The target is a bacterial DUF1653 domain-containing protein: MGEKKLGKYIHYKGNLYEIIAFGKHSENLEDMVIYKALYESEEFGKDMIWIRPEKNFFEMVEINGIKKARFTFLE

The starting binder is a nanobody (VHH): QVQLVESGGGLVQAGGSLRLSCAASGFTISRSLVYWYRQAPGKEREWVAAIITITGSTRYADSVKGRFTISRDNAKNTVYLQMNSLKPEDTAVYYCNVTVIGDKGPGPEYWGQGTQVTVSA

Modelled complex:
Amino acid sequence: MGEKKLGKYIHYKGNLYEIIAFGKHSENLEDMVIYKALYESEEFGKDMIWIRPEKNFFEMVEINGIKKARFTFLE
Amino acid sequence: QVQLVESGGGLVQAGGSLRLSCAASGFTISRSLVYWYRQAPGKEREWVAAIITITGSTRYADSVKGRFTISRDNAKNTVYLQMNSLKPEDTAVYYCNVTVIGDKGPGPEYWGQGTQVTVSA
Repeated sequence: MGEKKLGKYIHYKGNLYEIIAFGKHSENLEDMVIYKALYESEEFGKDMIWIRPEKNFFEMVEINGIKKARFTFLE
Repeated sequence: QVQLVESGGGLVQAGGSLRLSCAASGFTISRSLVYWYRQAPGKEREWVAAIITITGSTRYADSVKGRFTISRDNAKNTVYLQMNSLKPEDTAVYYCNVTVIGDKGPGPEYWGQGTQVTVSA
């Protein structure tokens, strides 16, 4: 069960993000997640807003043979 | 020195119970994403259960739902896997994996050495 809701999420590397909205890709109608990094990076600065397909956000991924949730709901 | 140590494995008859422990030292487990994985001989390592130690929120693989319970004891810096109604199919080495939540990007990841669980018919 992937929890589809606004709030804070943990990426499998331990980075924190916040889903701030759900939307649709205007041309292909793909469900999208709009989310904000809760950390500062040298390349992207503070509070970068990211977008990815909802299916991709909530899927399991395989990292070096180990299956993990890409993002896990925190609060 | 940072360590994760699993314990509590052993030989048990089908229908029996075991409690695995994953004890952390050298870091505090209380702000972490913790997985239990298992690997049977000749098979790929598979996830079993997960807990977010801040909130206590849990997730389970379908094959263990209703039989296994993951929990935490932050005072003992330990995460547990209670395994009930064990089946021969649960025979595997069980591994604890911890990713510490990073406030400024990625957090460190740790693995334990594994503990053997053998369930006889």

The site lies mostly on the target's strands. Its hydrophobic residues include Ile10, Leu16, Met60, Ile66 and Leu74, and two lysines, Lys13 and Lys68, sit among them. The nanobody, numbered sequentially along its chain, meets target Ile66 with framework residues Tyr37, Arg45 and Trp111, and Met60 with Trp47. Its CDR2 covers target Ile10, Thr72 and Leu74, while CDR3 runs along Lys13 to Leu16 and offers Glu109 as a salt-bridge partner to Lys68.

Every structure here, and every gain, loss or tie, is a computed estimate rather than a measurement. Each candidate carries one or more swaps in the binder and is compared with the parent, the best design up to that point.

The first candidate is I101S/P106E, in CDR3, where Ile101 rests against target Ile10 and Leu16, and Pro106 against Asn15. It scores below the parent. Glu106 forms a salt bridge with target Lys13, but Ser101 keeps only Leu16, and binder Trp47 loses Met60. An exposed charge pair probably does not repay the lost hydrophobic contact.

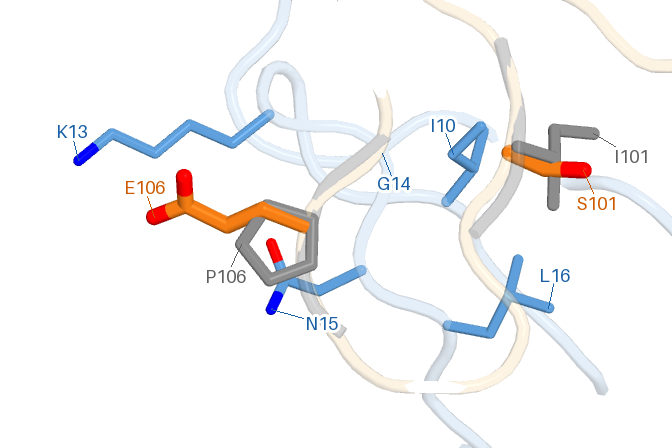
I101S/P106E near target Ile10 and Lys13 to Leu16, with old side chains gray, new ones orange and target residues blue. Dashes in these pictures mark polar contacts in a single prediction; a bond that most other predictions lack is treated as absent in the text.

L33Y/P106I changes CDR1's Leu33, which grazes target Thr72, along with the proline beside Asn15. The calculation strongly disfavors it and finds no reliable binding arrangement. Tyrosine may be too large for position 33, or the loop may need its proline; the pair cannot tell us which.

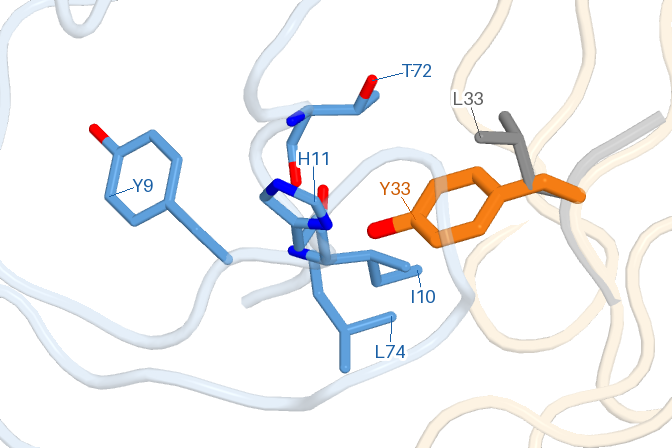
L33Y, laid onto the parent's pose, near target Ile10, Thr72 and Leu74.

A50P replaces a CDR2 alanine that has no consistent contact with the target. This candidate scores far above the parent and takes its place. Pro50 and binder Ile52 both now touch target Met1. That seems a small addition for so large a gain, so proline may also help by restricting the backbone at the start of CDR2.

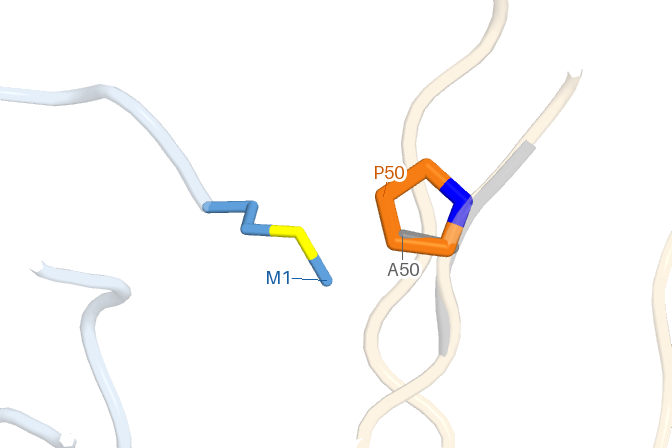
A50P beside target Met1.

K104Y alters a CDR3 lysine that only brushes target Tyr39 and Glu40. It is predicted to destabilize the complex. The tyrosine is just as peripheral, although binder Tyr37 gains contact with Lys68. Losing a positive charge near Glu40 might matter, but the contacts offer no clear explanation.

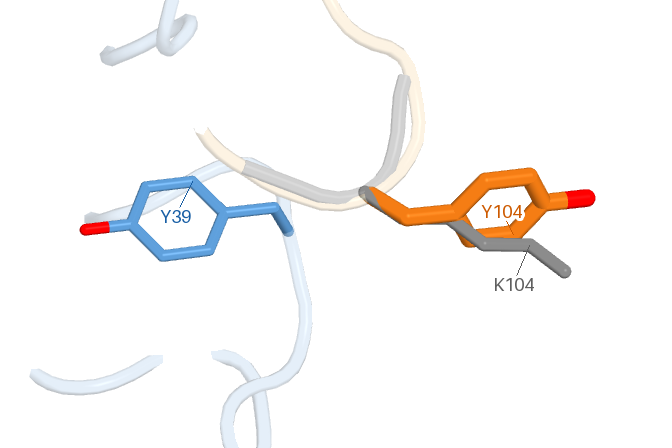
K104Y near target Tyr39.

In N97E, the swapped residue is a CDR3 asparagine that hydrogen-bonds to target Lys68. The result scores far below the parent. Glu97 does form a salt bridge with that lysine, but binder Tyr37 loses its hydrogen bond to the Lys67 backbone, and Ile52 leaves Ile10. Lys68 already has binder Glu109 as a partner, and fitting in a longer, charged side chain may disturb the neighbors.

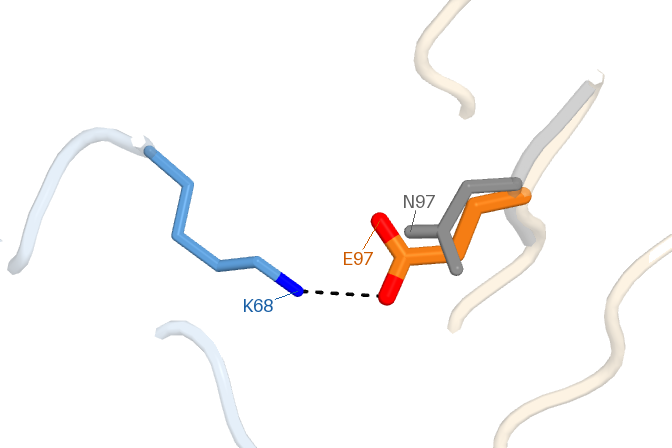
N97E beside target Lys68.

I52V/G102S combines a swap at Ile52, which touches target Met1, Ile10 and Thr72, with one at Gly102, whose backbone hydrogen-bonds to that of Gly14. The calculation favors it, and it becomes the parent. Val52 retains only Ile10. Ser102 keeps the Gly14 bond, and both it and binder Gly105 gain backbone hydrogen bonds to Asn15, which may anchor CDR3 better. Binder Pro106 loosens from Asn15 and Pro50 from Met1, so proline's contact with Met1 looks dispensable.

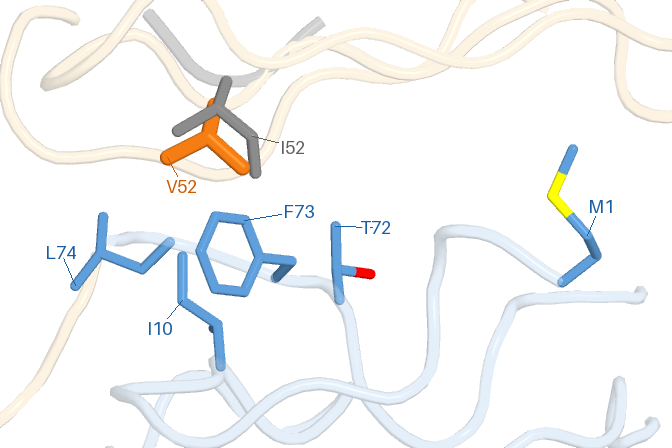
I52V among target Met1, Ile10, Thr72, Phe73 and Leu74.

V52I/D103Y restores isoleucine where valine meets target Ile10, and replaces a CDR3 aspartate that skims Tyr39 and Glu40. It scores below the parent. Yet Ile52 adds Thr72 and Leu74, and Tyr103 lies against Leu16 while forming a backbone hydrogen bond with Glu40. The added contacts do not explain the decline, a reminder that touching more of the target need not mean fitting it better.

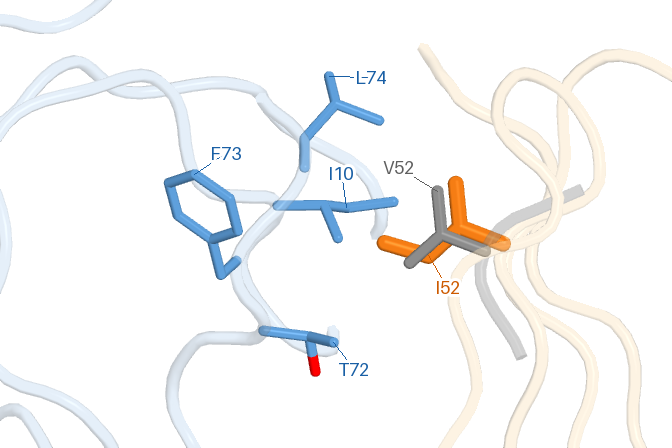
V52I near target Ile10, Thr72, Phe73 and Leu74.

Next is L33F/G107A. In the parent, Leu33 sits against target Thr72, and Gly107 makes a backbone hydrogen bond with Lys13. The candidate is heavily disfavored by the calculation, with no trustworthy model of the complex. An aromatic ring at 33 is again a suspect, but so is the loss of glycine, which can adopt backbone angles that are costly for alanine.

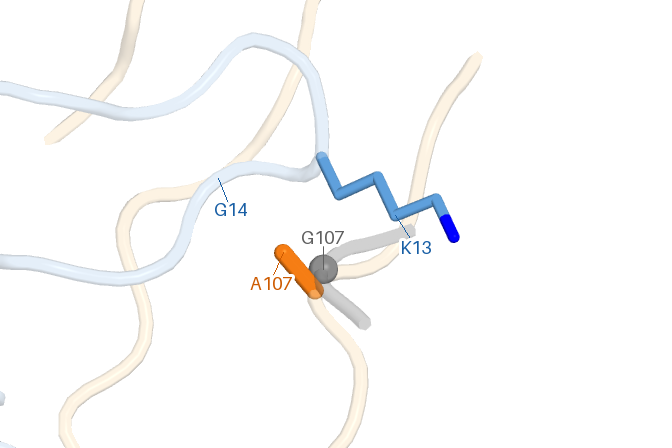
G107A beside target Lys13 and Gly14.

Y35I/S102L changes CDR1's Tyr35, which lies along target Lys68 and hydrogen-bonds to the Ala69 backbone, and Ser102, bonded to Gly14 and Asn15. It scores far below the parent, and its placement on the target is uncertain. Isoleucine cannot supply tyrosine's hydrogen bond, and leucine may crowd the CDR3 backbone pairing; either could contribute.

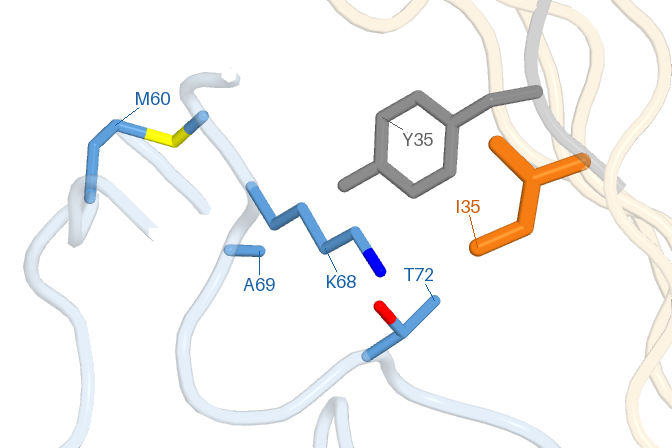
Y35I near target Met60, Lys68, Ala69 and Thr72.

V52I/T99I lengthens the valine touching target Ile10 and replaces a CDR3 threonine that leans on Lys13. The prediction is a less stable complex. Ile52 again reaches Thr72 and Leu74, and Ile99 stays on Lys13, but binder Thr55 loses Leu74 and Asn97 loses its bond to Lys68. Both candidates restoring Ile52 have declined, which suggests valine suits this parent, though neither isolates the swap.

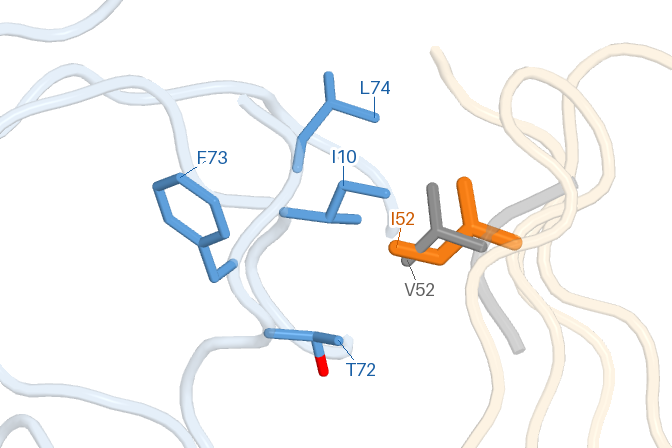
V52I beside target Ile10, Thr72, Phe73 and Leu74.

Y35T/N97E changes two partners of target Lys68 together: the tyrosine that also bonds to Ala69, and the hydrogen-bonding asparagine. It scores about level with the parent, which stays. Thr35 has no persistent target contact, and Glu97 only grazes Lys68. Binder Leu33 picks up Ile10, Val52 moves from Ile10 to Leu74, and Ser57 also meets Leu74. This repacking may compensate, and the smaller residue at 35 may leave room for glutamate. Evidently Tyr35 is not indispensable, nor Glu97 always costly.

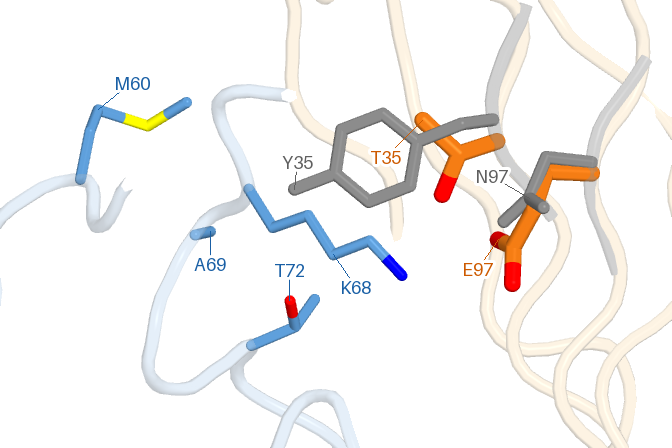
Y35T/N97E near target Met60, Lys68, Ala69 and Thr72.

K104Y returns on the current parent, where the lysine makes only glancing contact with target Glu40. The calculation finds essentially no difference, and the parent is kept. Tyr104 settles against Glu40, while binder Val52 trades Ile10 for Leu74 and Ile54 loses Leu74. Gains and losses may cancel; on neither parent does this tyrosine help.

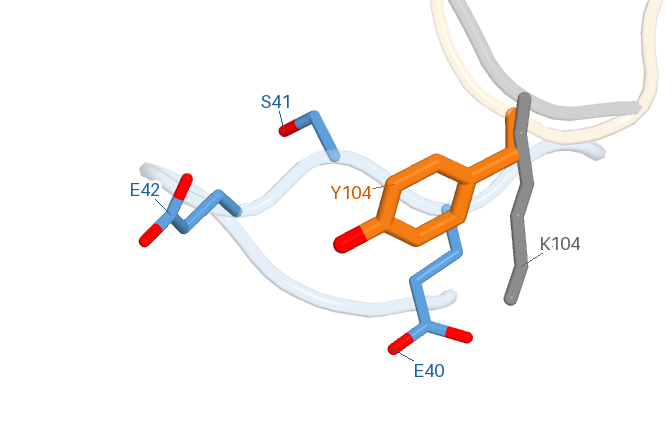
K104Y near target Glu40, Ser41 and Glu42.

I54P/S57R acts on CDR2, where Ile54 contacts target Leu74 and Ser57 just reaches Phe73. It is predicted to stabilize the complex and becomes the parent. Pro54 keeps the Leu74 contact, and Arg57 lies against Phe73 and forms a salt bridge with Glu3, despite the like charge of nearby target Lys5. Arginine's reach and proline's stiffness are both plausible contributors. The Asn15 hydrogen bonds from binder Ser102 and Gly105 disappear, so they seem to be optional.

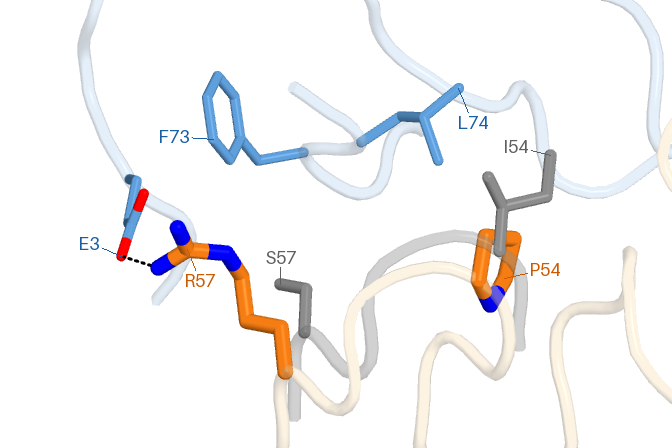
I54P/S57R near target Glu3, Phe73 and Leu74.

P106M replaces a proline that now only skirts target Lys13 and Asn15. It scores far below the parent. Met106 reaches Ile10, Tyr12 and Gly14, with a backbone hydrogen bond to Gly14, and binder Ile101 gains Leu74. However, binder Val52 loses Ile10, and Pro54 and Thr55 lose Leu74. CDR3 appears to take over the patch at CDR2's expense.

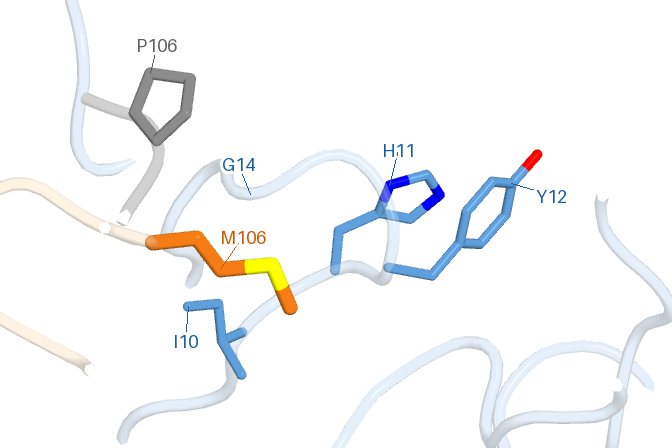
P106M near target Ile10, His11, Tyr12 and Gly14, with the parent laid onto the new pose.

R57M/T99Y replaces the arginine that engages target Glu3 and Phe73, and the threonine against Lys13. The calculation disfavors it by a wide margin and yields no dependable pose. Methionine cannot make the salt bridge, and tyrosine may be too bulky beside Lys13, but their effects cannot be separated.

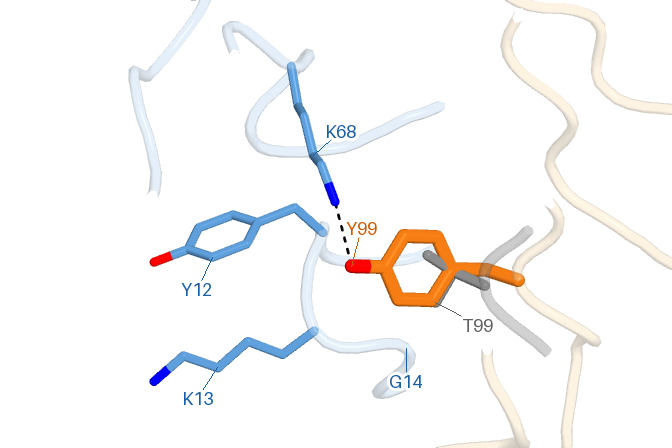
T99Y near target Tyr12, Lys13, Gly14 and Lys68.

P106Y puts an aromatic ring in place of the proline lightly touching target Lys13 and Asn15. It is predicted to destabilize the complex greatly. The binder shifts: Tyr106 meets Ile10, Tyr12 and Gly14, binder Arg57 gains Lys5, and Arg59 gains Gly2 and Met60. As with methionine, CDR2 lets go of Ile10 and Leu74. Proline's value therefore probably lies in shaping the loop more than in its own contacts.

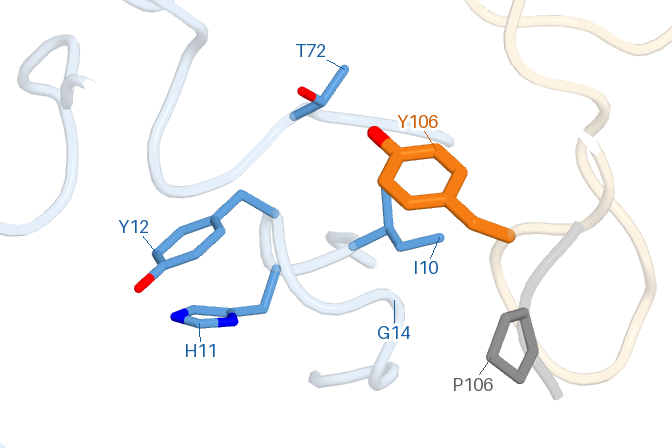
P106Y near target Ile10, Tyr12, Gly14 and Thr72, with the parent laid onto the new pose.

Y35Q/G107D changes the tyrosine at target Lys68 and Ala69, and the glycine bonded to the Lys13 backbone. It falls far below the parent in score. Gln35 makes no lasting contact, Asp107 only brushes Lys13 and Gly14 without the backbone bond, and binder Asn97 loses its bond to Lys68. Since losing Tyr35 was tolerated once, the glycine swap is a reasonable suspect, though an unproven one.

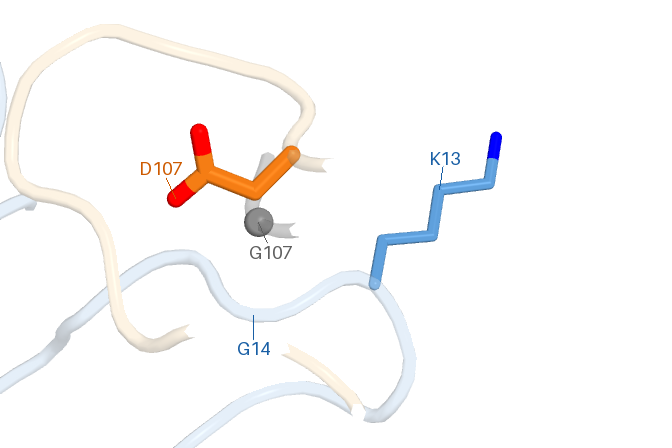
G107D beside target Lys13 and Gly14.

The best design overall carries A50P/I52V/I54P/S57R/G102S. It scores far above the starting nanobody, and its interface is predicted with confidence: QVQLVESGGGLVQAGGSLRLSCAASGFTISRSLVYWYRQAPGKEREWVAPIVTPTGRTRYADSVKGRFTISRDNAKNTVYLQMNSLKPEDTAVYYCNVTVISDKGPGPEYWGQGTQVTVSA

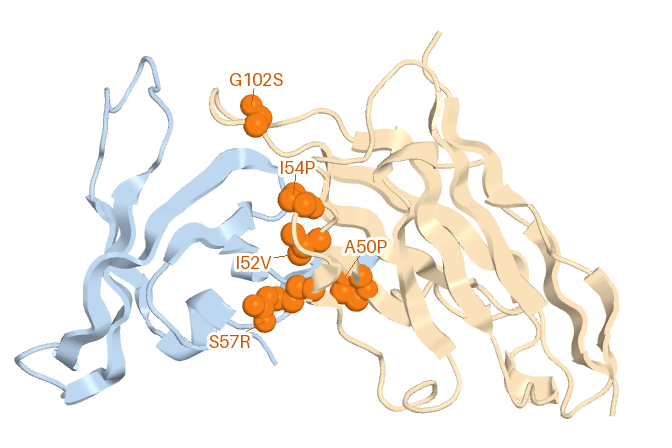
The final complex, with the target pale blue, the binder pale orange and side chains that differ from the start as orange spheres.

The predictions favor a binder that covers this target's hydrophobic residues with side chains of moderate size: Val52 and Ile101 at Ile10, Pro54 and Thr55 at Leu74, and Leu33 at Thr72. The framework supplies larger ones, with Tyr37, Arg45 and Trp111 around target Ile66 and Trp47 on Met60, although these were never swapped. Proline at binder position 50 is the one gain traced to a single swap. At 57, the favored design has a long, positive side chain that reaches target Glu3 and Phe73.

Target Lys68 is served by the ring of binder Tyr35, a neutral hydrogen bond from Asn97 and the charge of Glu109; no alternative tried does better. Along target Lys13 and Gly14, the predictions favor backbone pairing through small residues, Ser102 and Gly107, with compact Thr99 alongside and Pro106 retained.

Avoid large side chains at binder position 106, and glutamate at 97 while Tyr35 is present. Treat aromatics at 33 or 99 and any replacement of Gly107 with caution, remembering that these were tried only in pairs. Above all, a new contact or salt bridge is not predicted to pay when it costs the binder its hold on target Ile10 and Leu74.